# Working through a nanobody interface on an RHS repeat protein

The target is an RHS repeat domain-containing protein from *Snodgrassella alvi*.

Target sequence: MVHTRIDAAGRKLGFNYDAYGRLNTLINENGEHYQFQYDAADRLIEQTDLDGRKQQLSYDALNNVSAVHFAAVTTP

Starting nanobody, its residues numbered sequentially along the chain: QVQLVESGGGLVQAGGSLRLSCAASGSISDAYQVGWYRQAPGKQRELVAAIHIYGIIDYADSVKGRFTLSRDNAKNTVYLQMNSLKPEDTAVYYCNVLQYGSYWGQGTQVTVSS

Predicted complex (target, then binder):
């Protein structure tokens, strides 16, 4: 279910959680959004930025980010 | 990368108060989400309170009016003031920061006795 709030500048902002309460979407006033995907251990494994660029994350045995892989996504 | 250190947990009687702190090793002012989750024995972890990007704060219904989330960006620290504590608030409380990864503290135990 998308939650909507008004910031101090009067902008309508949205965010959505998955069934486990993790933030999966942030929506700006123009309807553009960040997206977040997690593994079963609640670690972020992929992030999509407003321009559609994706970052894929890998972790070491201590749950620290050990690598970030970038996928360039060209937007019009 | 961001490392998180939680403090402020403990044993408290019902009706009492605790203040949890989460100190970050770097700036969290640009995080997509900064907040607290909790997990009680035999239950799934649940969101307690979060500050989202642009400064909007969201609380779980079960804690509204009793818990207050705040942030000190100069100290890279997030606070959870917990008032009017109830035994059902007993849980391990985890700090979470979503910023170029999802980072978790090791948790701090809060125990509320009747």
């Amino acid at each position: 279910m998308v939650h909507t709030r008004i910031d101090a500048a009067g902008r309508k902002l949205g965010f959505n959680y998955d069934a486990y309460g993790r933030l999966n979407t942030l929506i700006n006033e123009n309807g553009e959004h960040y997206q977040f995907q997690y593994d079963a251990a609640d670690r972020l494994i992929e992030q999509t930025d407003l321009d559609g660029r994706k970052q894929q994350l890998s972790y070491d045995a201590l749950n620290n980010v050990s690598a970030v892989h970038f996928a360039a996504v060209t937007t019009p | 990368q961001v490392q998180l250190v939680e403090s402020g947990g403990g044993l408290v009687q019902a009706g009492g108060s605790l203040r949890l702190s989460c100190a970050a090793s770097g700036s969290i002012s640009d995080a997509y989400q900064v907040g607290w989750y909790r997990q009680a024995p035999g239950k799934q972890r649940e969101l307690v309170a979060a500050i989202h990007i642009y400064g909007i704060i969201d609380y779980a219904d079960s804690v509204k009016g009793r818990f207050t989330l705040s942030r000190d960006n100069a100290k890279n620290t997030v606070y959870l003031q917990m008032n009017s504590l109830k035994p059902e608030d007993t849980a391990v409380y985890y700090c979470n920061v979503l910023q170029y990864g999802s980072y978790w503290g090791q948790g701090t135990q809060v125990t509320v006795s009747s």

Every structure and every binding outcome described here is a computed prediction; nothing has been measured.

## CDR2 beside Arg5

Is threonine in place of Asp58 likely to strengthen binding? No, it is probably neutral, and the starting design remains the baseline. Asp58, in the binder's CDR2, forms a salt bridge with the target's Arg5, hydrogen-bonds to Tyr17 and rests against Phe15. Threonine is still polar but has no charge, so it cannot keep the salt bridge. The model does not place Thr58 confidently, so its own contacts are unknown. Perhaps the salt bridge adds little net binding here, but the contacts alone do not settle it.

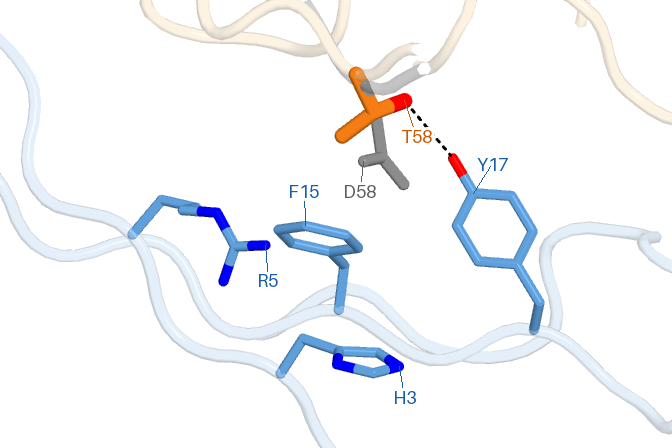
Threonine in place of Asp58, with the old side chain in gray, the new one in orange and target residues His3, Arg5, Phe15 and Tyr17 in blue. Here and below, any dashes link polar atoms that lie close in one sampled model; the text follows the consensus of the predictions, so the two can differ.

## CDR3 and its partners across the interface

Would a candidate with alanine in place of Leu98 bind the target better or worse than the baseline? Worse, by prediction, so Leu98 stays. This CDR3 leucine lies against three nonpolar target residues: Leu23 and Leu44 in loops, and Phe36 in a strand. Alanine is also nonpolar but much smaller, and it probably leaves part of that greasy surface uncovered. Its position in the complex is not predicted with confidence.

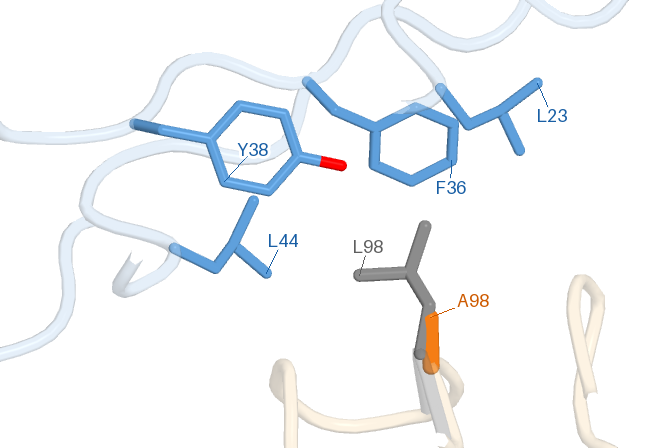
Alanine in place of Leu98, laid onto the earlier design's pose, with target residues Leu23, Phe36, Tyr38 and Leu44.

Where does a candidate land relative to the baseline if it carries glutamate in place of Tyr32 and serine in place of Asp58? Below it, the model predicts, and neither mutation is kept. Tyr32, in CDR1, packs against the target's Leu26, Tyr34 and Phe36, and both packs on and hydrogen-bonds to Gln47. Asp58 has the Arg5, Phe15 and Tyr17 contacts already described. Glutamate puts a negative charge where a ring had covered mostly nonpolar and aromatic side chains, a likely source of trouble. Still, the two mutations are tested together, neither new residue is confidently placed, and the loss cannot be assigned to one of them.

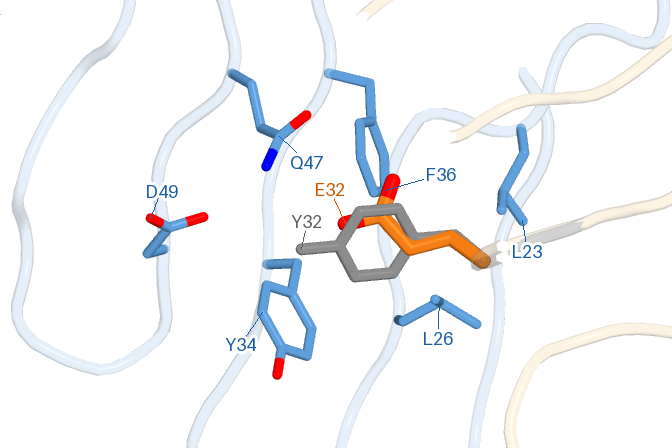
Glutamate in place of Tyr32, laid onto the earlier design's pose, with target residues Leu23, Leu26, Tyr34, Phe36, Gln47 and Asp49.

Is the pair of valine in place of Ile56 and methionine in place of Leu98 likely to strengthen binding? No, it probably weakens it, and the baseline is unchanged. Ile56, in CDR2, touches the target's Arg5, Asp7 and Leu13, while Leu98 covers Leu23, Phe36 and Leu44. Both replacements remain nonpolar, so loss of greasy character is not the explanation. A change of side-chain shape may matter, but with no confident placement for either residue, the contacts cannot show which mutation costs more.

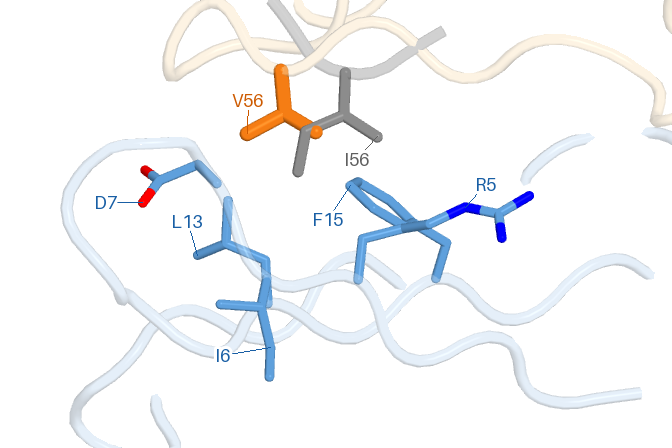
Valine in place of Ile56, with target residues Arg5, Ile6, Asp7, Leu13 and Phe15.

Would proline in place of Ser102, together with phenylalanine in place of Tyr103, bind the target better or worse than the baseline? Worse, according to the prediction, and both original residues stay. These neighbors sit late in CDR3, where Ser102 meets the target's Leu44 and Tyr103 meets Val65. Proline restricts the backbone, which may disturb the loop; phenylalanine simply lacks tyrosine's hydroxyl. The new contacts are not confidently modeled, and the two effects remain unseparated.

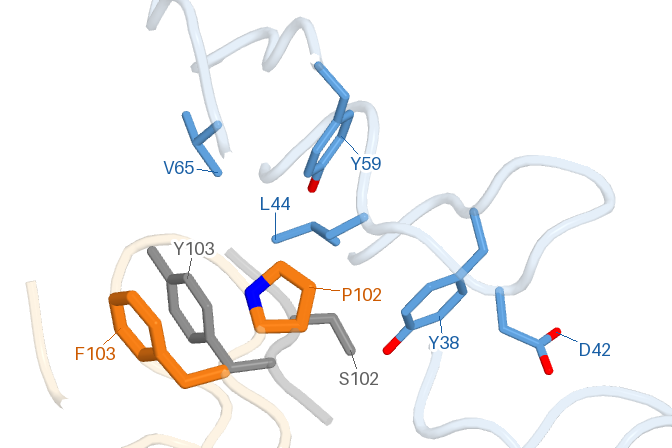
Proline in place of Ser102 and phenylalanine in place of Tyr103, with target residues Tyr38, Asp42, Leu44, Tyr59 and Val65.

## CDR1 and CDR2 over the strands

Where does a candidate with phenylalanine in place of both Tyr32 and His52 land relative to the baseline? Above it, by prediction, so it becomes the new baseline with both mutations. Phe32 keeps the packing on the target's Leu26, Tyr34, Phe36 and Gln47 but gives up the hydrogen bond to Gln47. In CDR2, His52 packs on Phe15 and Tyr17 and hydrogen-bonds to Tyr17; Phe52 loses that bond, keeps both packing contacts and adds Leu13 and Leu23. The wider nonpolar contact at position 52 plausibly outweighs the lost hydrogen bonds, though the pair does not reveal each mutation's share.

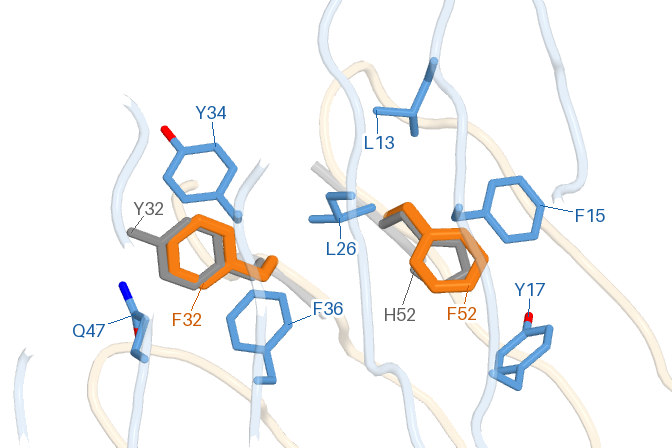
Phenylalanine in place of Tyr32 and of His52, with target residues Leu13, Phe15, Tyr17, Leu26, Tyr34, Phe36 and Gln47.

## CDR3 again, with one CDR2 partner

Is phenylalanine in place of Tyr100 likely to strengthen binding? No, the predicted effect is neutral, and Tyr100 stays in the baseline. This CDR3 tyrosine makes only marginal contact with the target's Gln47, Gln55 and Leu57. Phe100 instead rests against Val68. One slight set of contacts gives way to another small one, which fits a position that contributes little in either form.

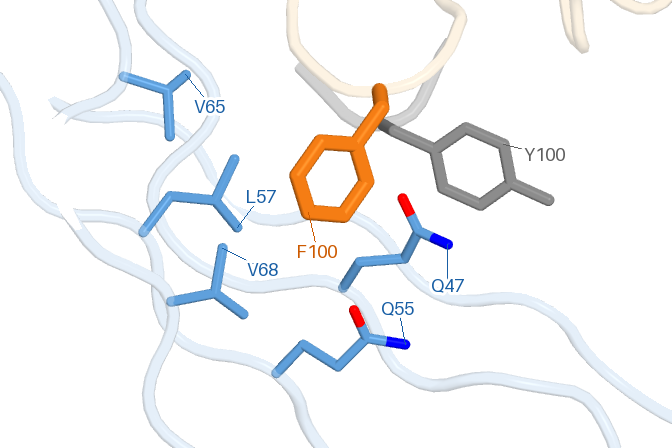
Phenylalanine in place of Tyr100, with target residues Gln47, Gln55, Leu57, Val65 and Val68.

Would a candidate with threonine in place of Phe52 and asparagine in place of Leu98 bind better or worse than the baseline? Far worse, the model predicts, so the baseline holds. Phe52 covers the target's Leu13, Phe15, Tyr17 and Leu23, and Leu98 covers Leu23, Phe36 and Leu44. Both replacements are more polar, a poor match for these largely nonpolar surroundings. Neither is confidently placed, and the size of the drop belongs to the pair.

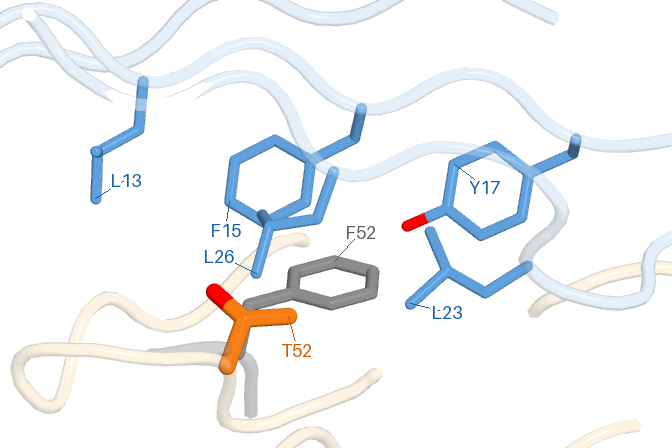
Threonine in place of Phe52, with target residues Leu13, Phe15, Tyr17, Leu23 and Leu26.

Where does tryptophan in place of Tyr103 put the candidate relative to the baseline? Above it, by prediction, and the mutation is carried forward. In the current baseline, Tyr103 only grazes the target's Val65. Trp103 packs on Val65 and also reaches Tyr59. Its larger aromatic surface likely makes fuller use of this edge of the interface.

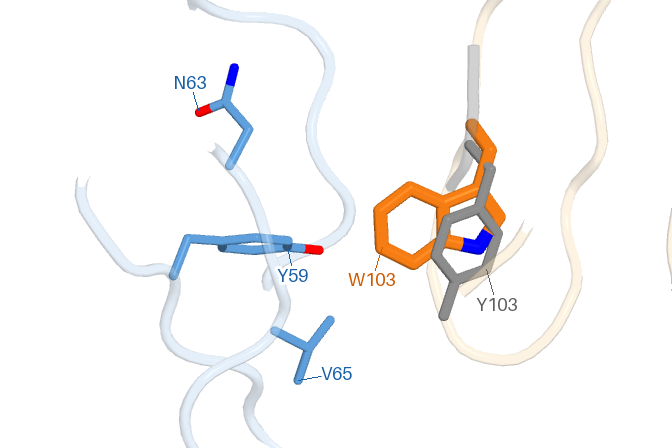
Tryptophan in place of Tyr103, with target residues Tyr59, Asn63 and Val65.

## The CDR2 tip

Is arginine in place of Ile53 likely to strengthen binding? Yes, likely, and Arg53 joins the baseline. Ile53 packs on the target's Leu13 and Leu26; Arg53 gives up both contacts and hydrogen-bonds to Tyr34. Nearby, the binder's Tyr54 gains Leu26 and Asn28 but loses Asp7 and Arg11, while Phe32 loses Leu26. The new polar contact may be worth more than the packing it replaces, partly because Tyr54 now covers Leu26.

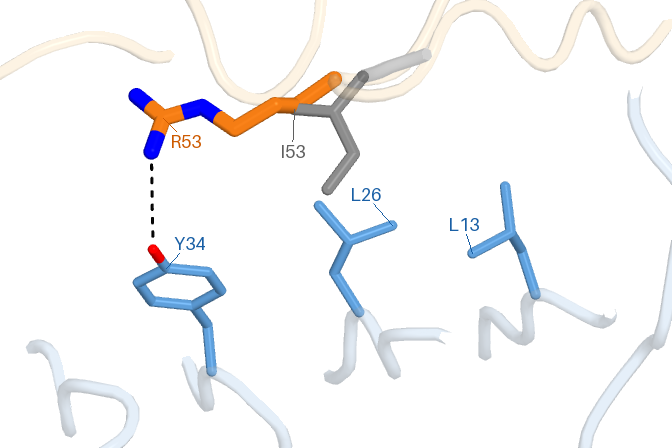
Arginine in place of Ile53, with target residues Leu13, Leu26 and Tyr34.

## Between Leu98 and CDR2

Would glutamate in place of Leu98 make a candidate that binds better or worse than the baseline? Far worse, by prediction, and Leu98 remains. The leucine still packs on the target's Leu23, Phe36 and Leu44. Glutamate brings a negative charge to this nonpolar patch, which offers it no evident partner among those three residues. The model gives it no confident placement.

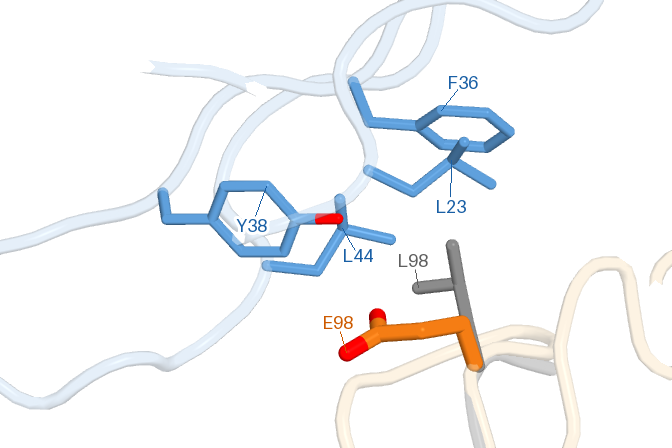
Glutamate in place of Leu98, laid onto the earlier design's pose, with target residues Leu23, Phe36, Tyr38 and Leu44.

Where does a candidate with only valine in place of Ile56 land relative to the baseline? On par, the prediction says, so Ile56 stays for now. Isoleucine and valine both pack on the target's Arg5 and Leu13. They are similar nonpolar side chains, and the smaller one appears to do the same job.

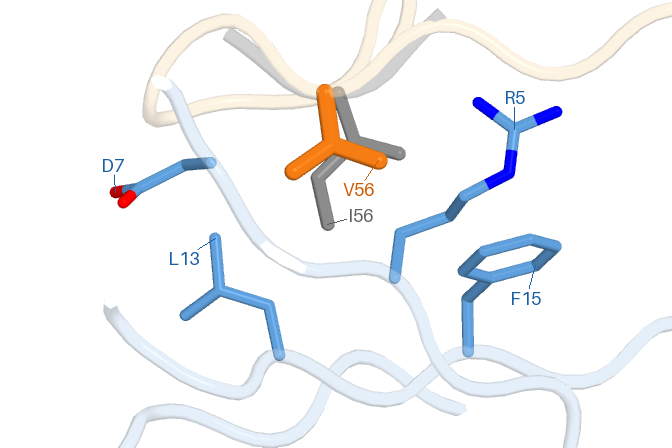
Valine in place of Ile56, with target residues Arg5, Asp7, Leu13 and Phe15.

Is histidine in place of Tyr54, combined with valine in place of Ile56, likely to strengthen binding? Yes, by prediction, and both mutations enter the baseline. Tyr54 packs on the target's Leu13, Leu26 and Asn28. His54 keeps the two leucines, loses Asn28, and gains two hydrogen bonds: one from its own backbone to Arg11, the other from its side chain to the backbone of Gly14. Val56 holds Arg5 and Leu13 and adds Phe15, while the binder's Gln1 gains a hydrogen bond to Asn64. Since valine alone is predicted neutral against this same baseline, the gain probably depends on His54, alone or in combination with Val56.

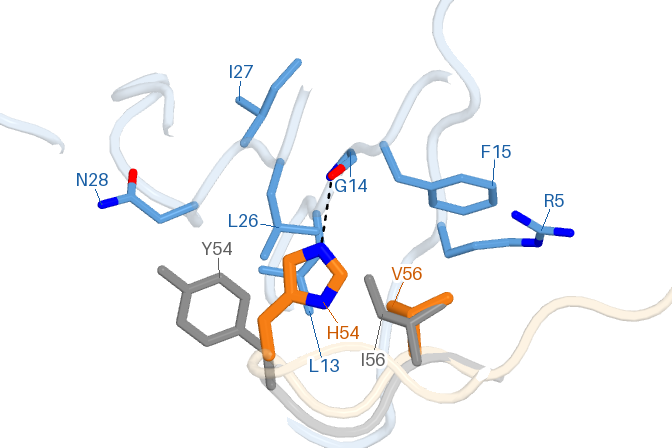
Histidine in place of Tyr54 and valine in place of Ile56, with target residues Arg5, Leu13, Gly14, Phe15, Leu26, Ile27 and Asn28.

## CDR3 and CDR1 around Leu23

Would valine in place of Leu98 bind the target better or worse than the baseline? Far worse, the model predicts, and the leucine is retained. Val98 still packs on the target's Phe36 but loses Leu23 and Leu44. Valine is nonpolar too, so its shorter side chain is the likelier problem.

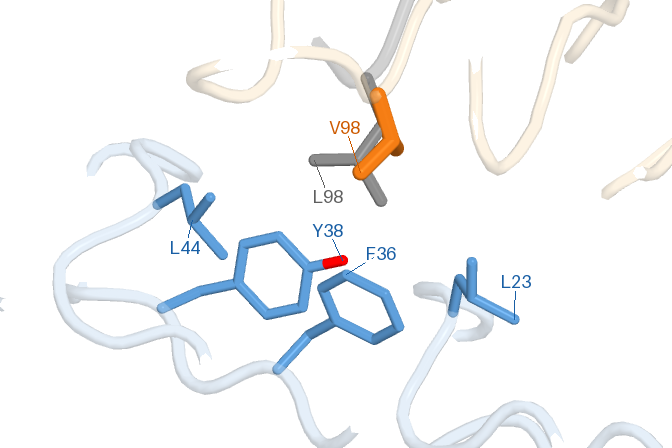
Valine in place of Leu98, with target residues Leu23, Phe36, Tyr38 and Leu44.

Where does methionine in place of Gln33 leave the candidate relative to the baseline? Below it, by prediction, so Gln33 stays. Both side chains, in CDR1, pack on the target's Leu23, so the direct contact does not explain the loss. Changes appear nearby: His54 loses its backbone hydrogen bond to Arg11 and its packing on Leu13, and Phe52 trades Leu26 for Leu13. Tyr37 gains packing on Gly21, and Val56 gains Asp7. The lost hydrogen bond may contribute to the weaker prediction.

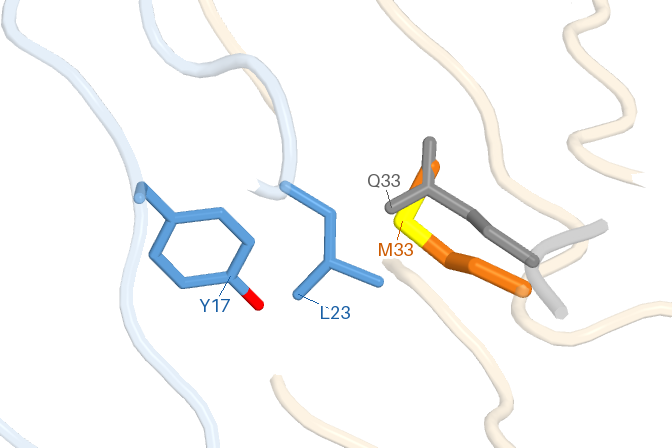
Methionine in place of Gln33, with target residues Tyr17 and Leu23.

Is tyrosine in place of Leu98 likely to strengthen binding? No, it probably weakens it by a large margin, and the baseline keeps its leucine. Leu98 packs on the target's Leu23, Phe36 and Leu44; Tyr98 has no confidently predicted contacts. Tyrosine is bulkier and carries a polar hydroxyl, so it may not fit where leucine does.

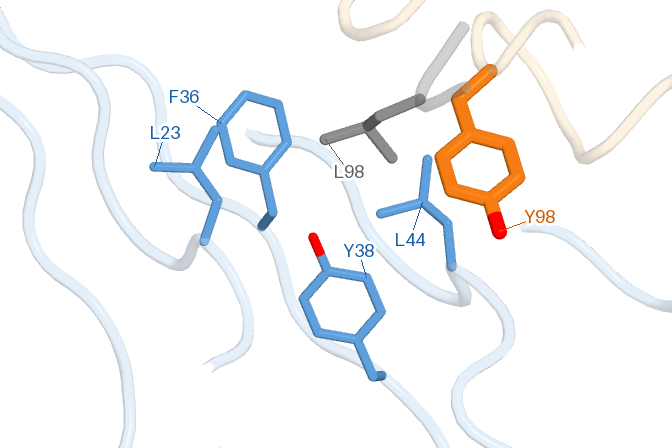
Tyrosine in place of Leu98, with target residues Leu23, Phe36, Tyr38 and Leu44.

The best design overall is therefore the baseline carrying Phe32, Phe52, Arg53, His54, Val56 and Trp103. It is predicted to bind far better than the starting design.

Final design: QVQLVESGGGLVQAGGSLRLSCAASGSISDAFQVGWYRQAPGKQRELVAAIFRHGVIDYADSVKGRFTLSRDNAKNTVYLQMNSLKPEDTAVYYCNVLQYGSWWGQGTQVTVSS

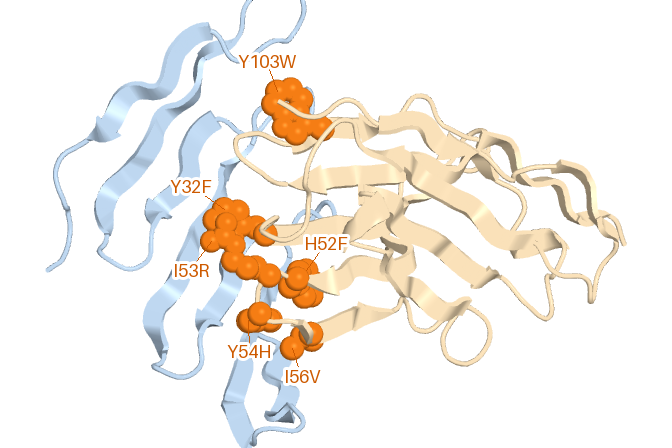
The whole final complex, with the target in pale blue, the binder in pale orange and the side chains that differ from the start as orange spheres.

## What this target wants from a binder

The predictions favor leucine at binder position 98 above all. It fills a nonpolar site formed by the target's Leu23, Phe36 and Leu44, and every candidate without it falls below its baseline. Alanine, valine, glutamate and tyrosine each do so as single mutations; methionine and asparagine were tried only in pairs. Smaller, charged and bulkier side chains are all best avoided there.

Around that anchor, the target's strands appear to suit aromatic side chains at positions 32 and 52, although the two phenylalanines arrived together. At the CDR2 tip, polar residues that still reach the target look useful: Arg53 contacts Tyr34, and His54 combines hydrogen bonds with packing on leucines. Position 56 accepts isoleucine or valine. At position 103, a large aromatic, tryptophan, is favored beside Val65.

Elsewhere, Gln33 is better kept than replaced by methionine, position 100 seems tolerant of tyrosine or phenylalanine, and Asp58 may be less essential than its salt bridge suggests. The framework's Arg45, which forms a salt bridge with the target's Asp42, was never varied, so its importance remains open.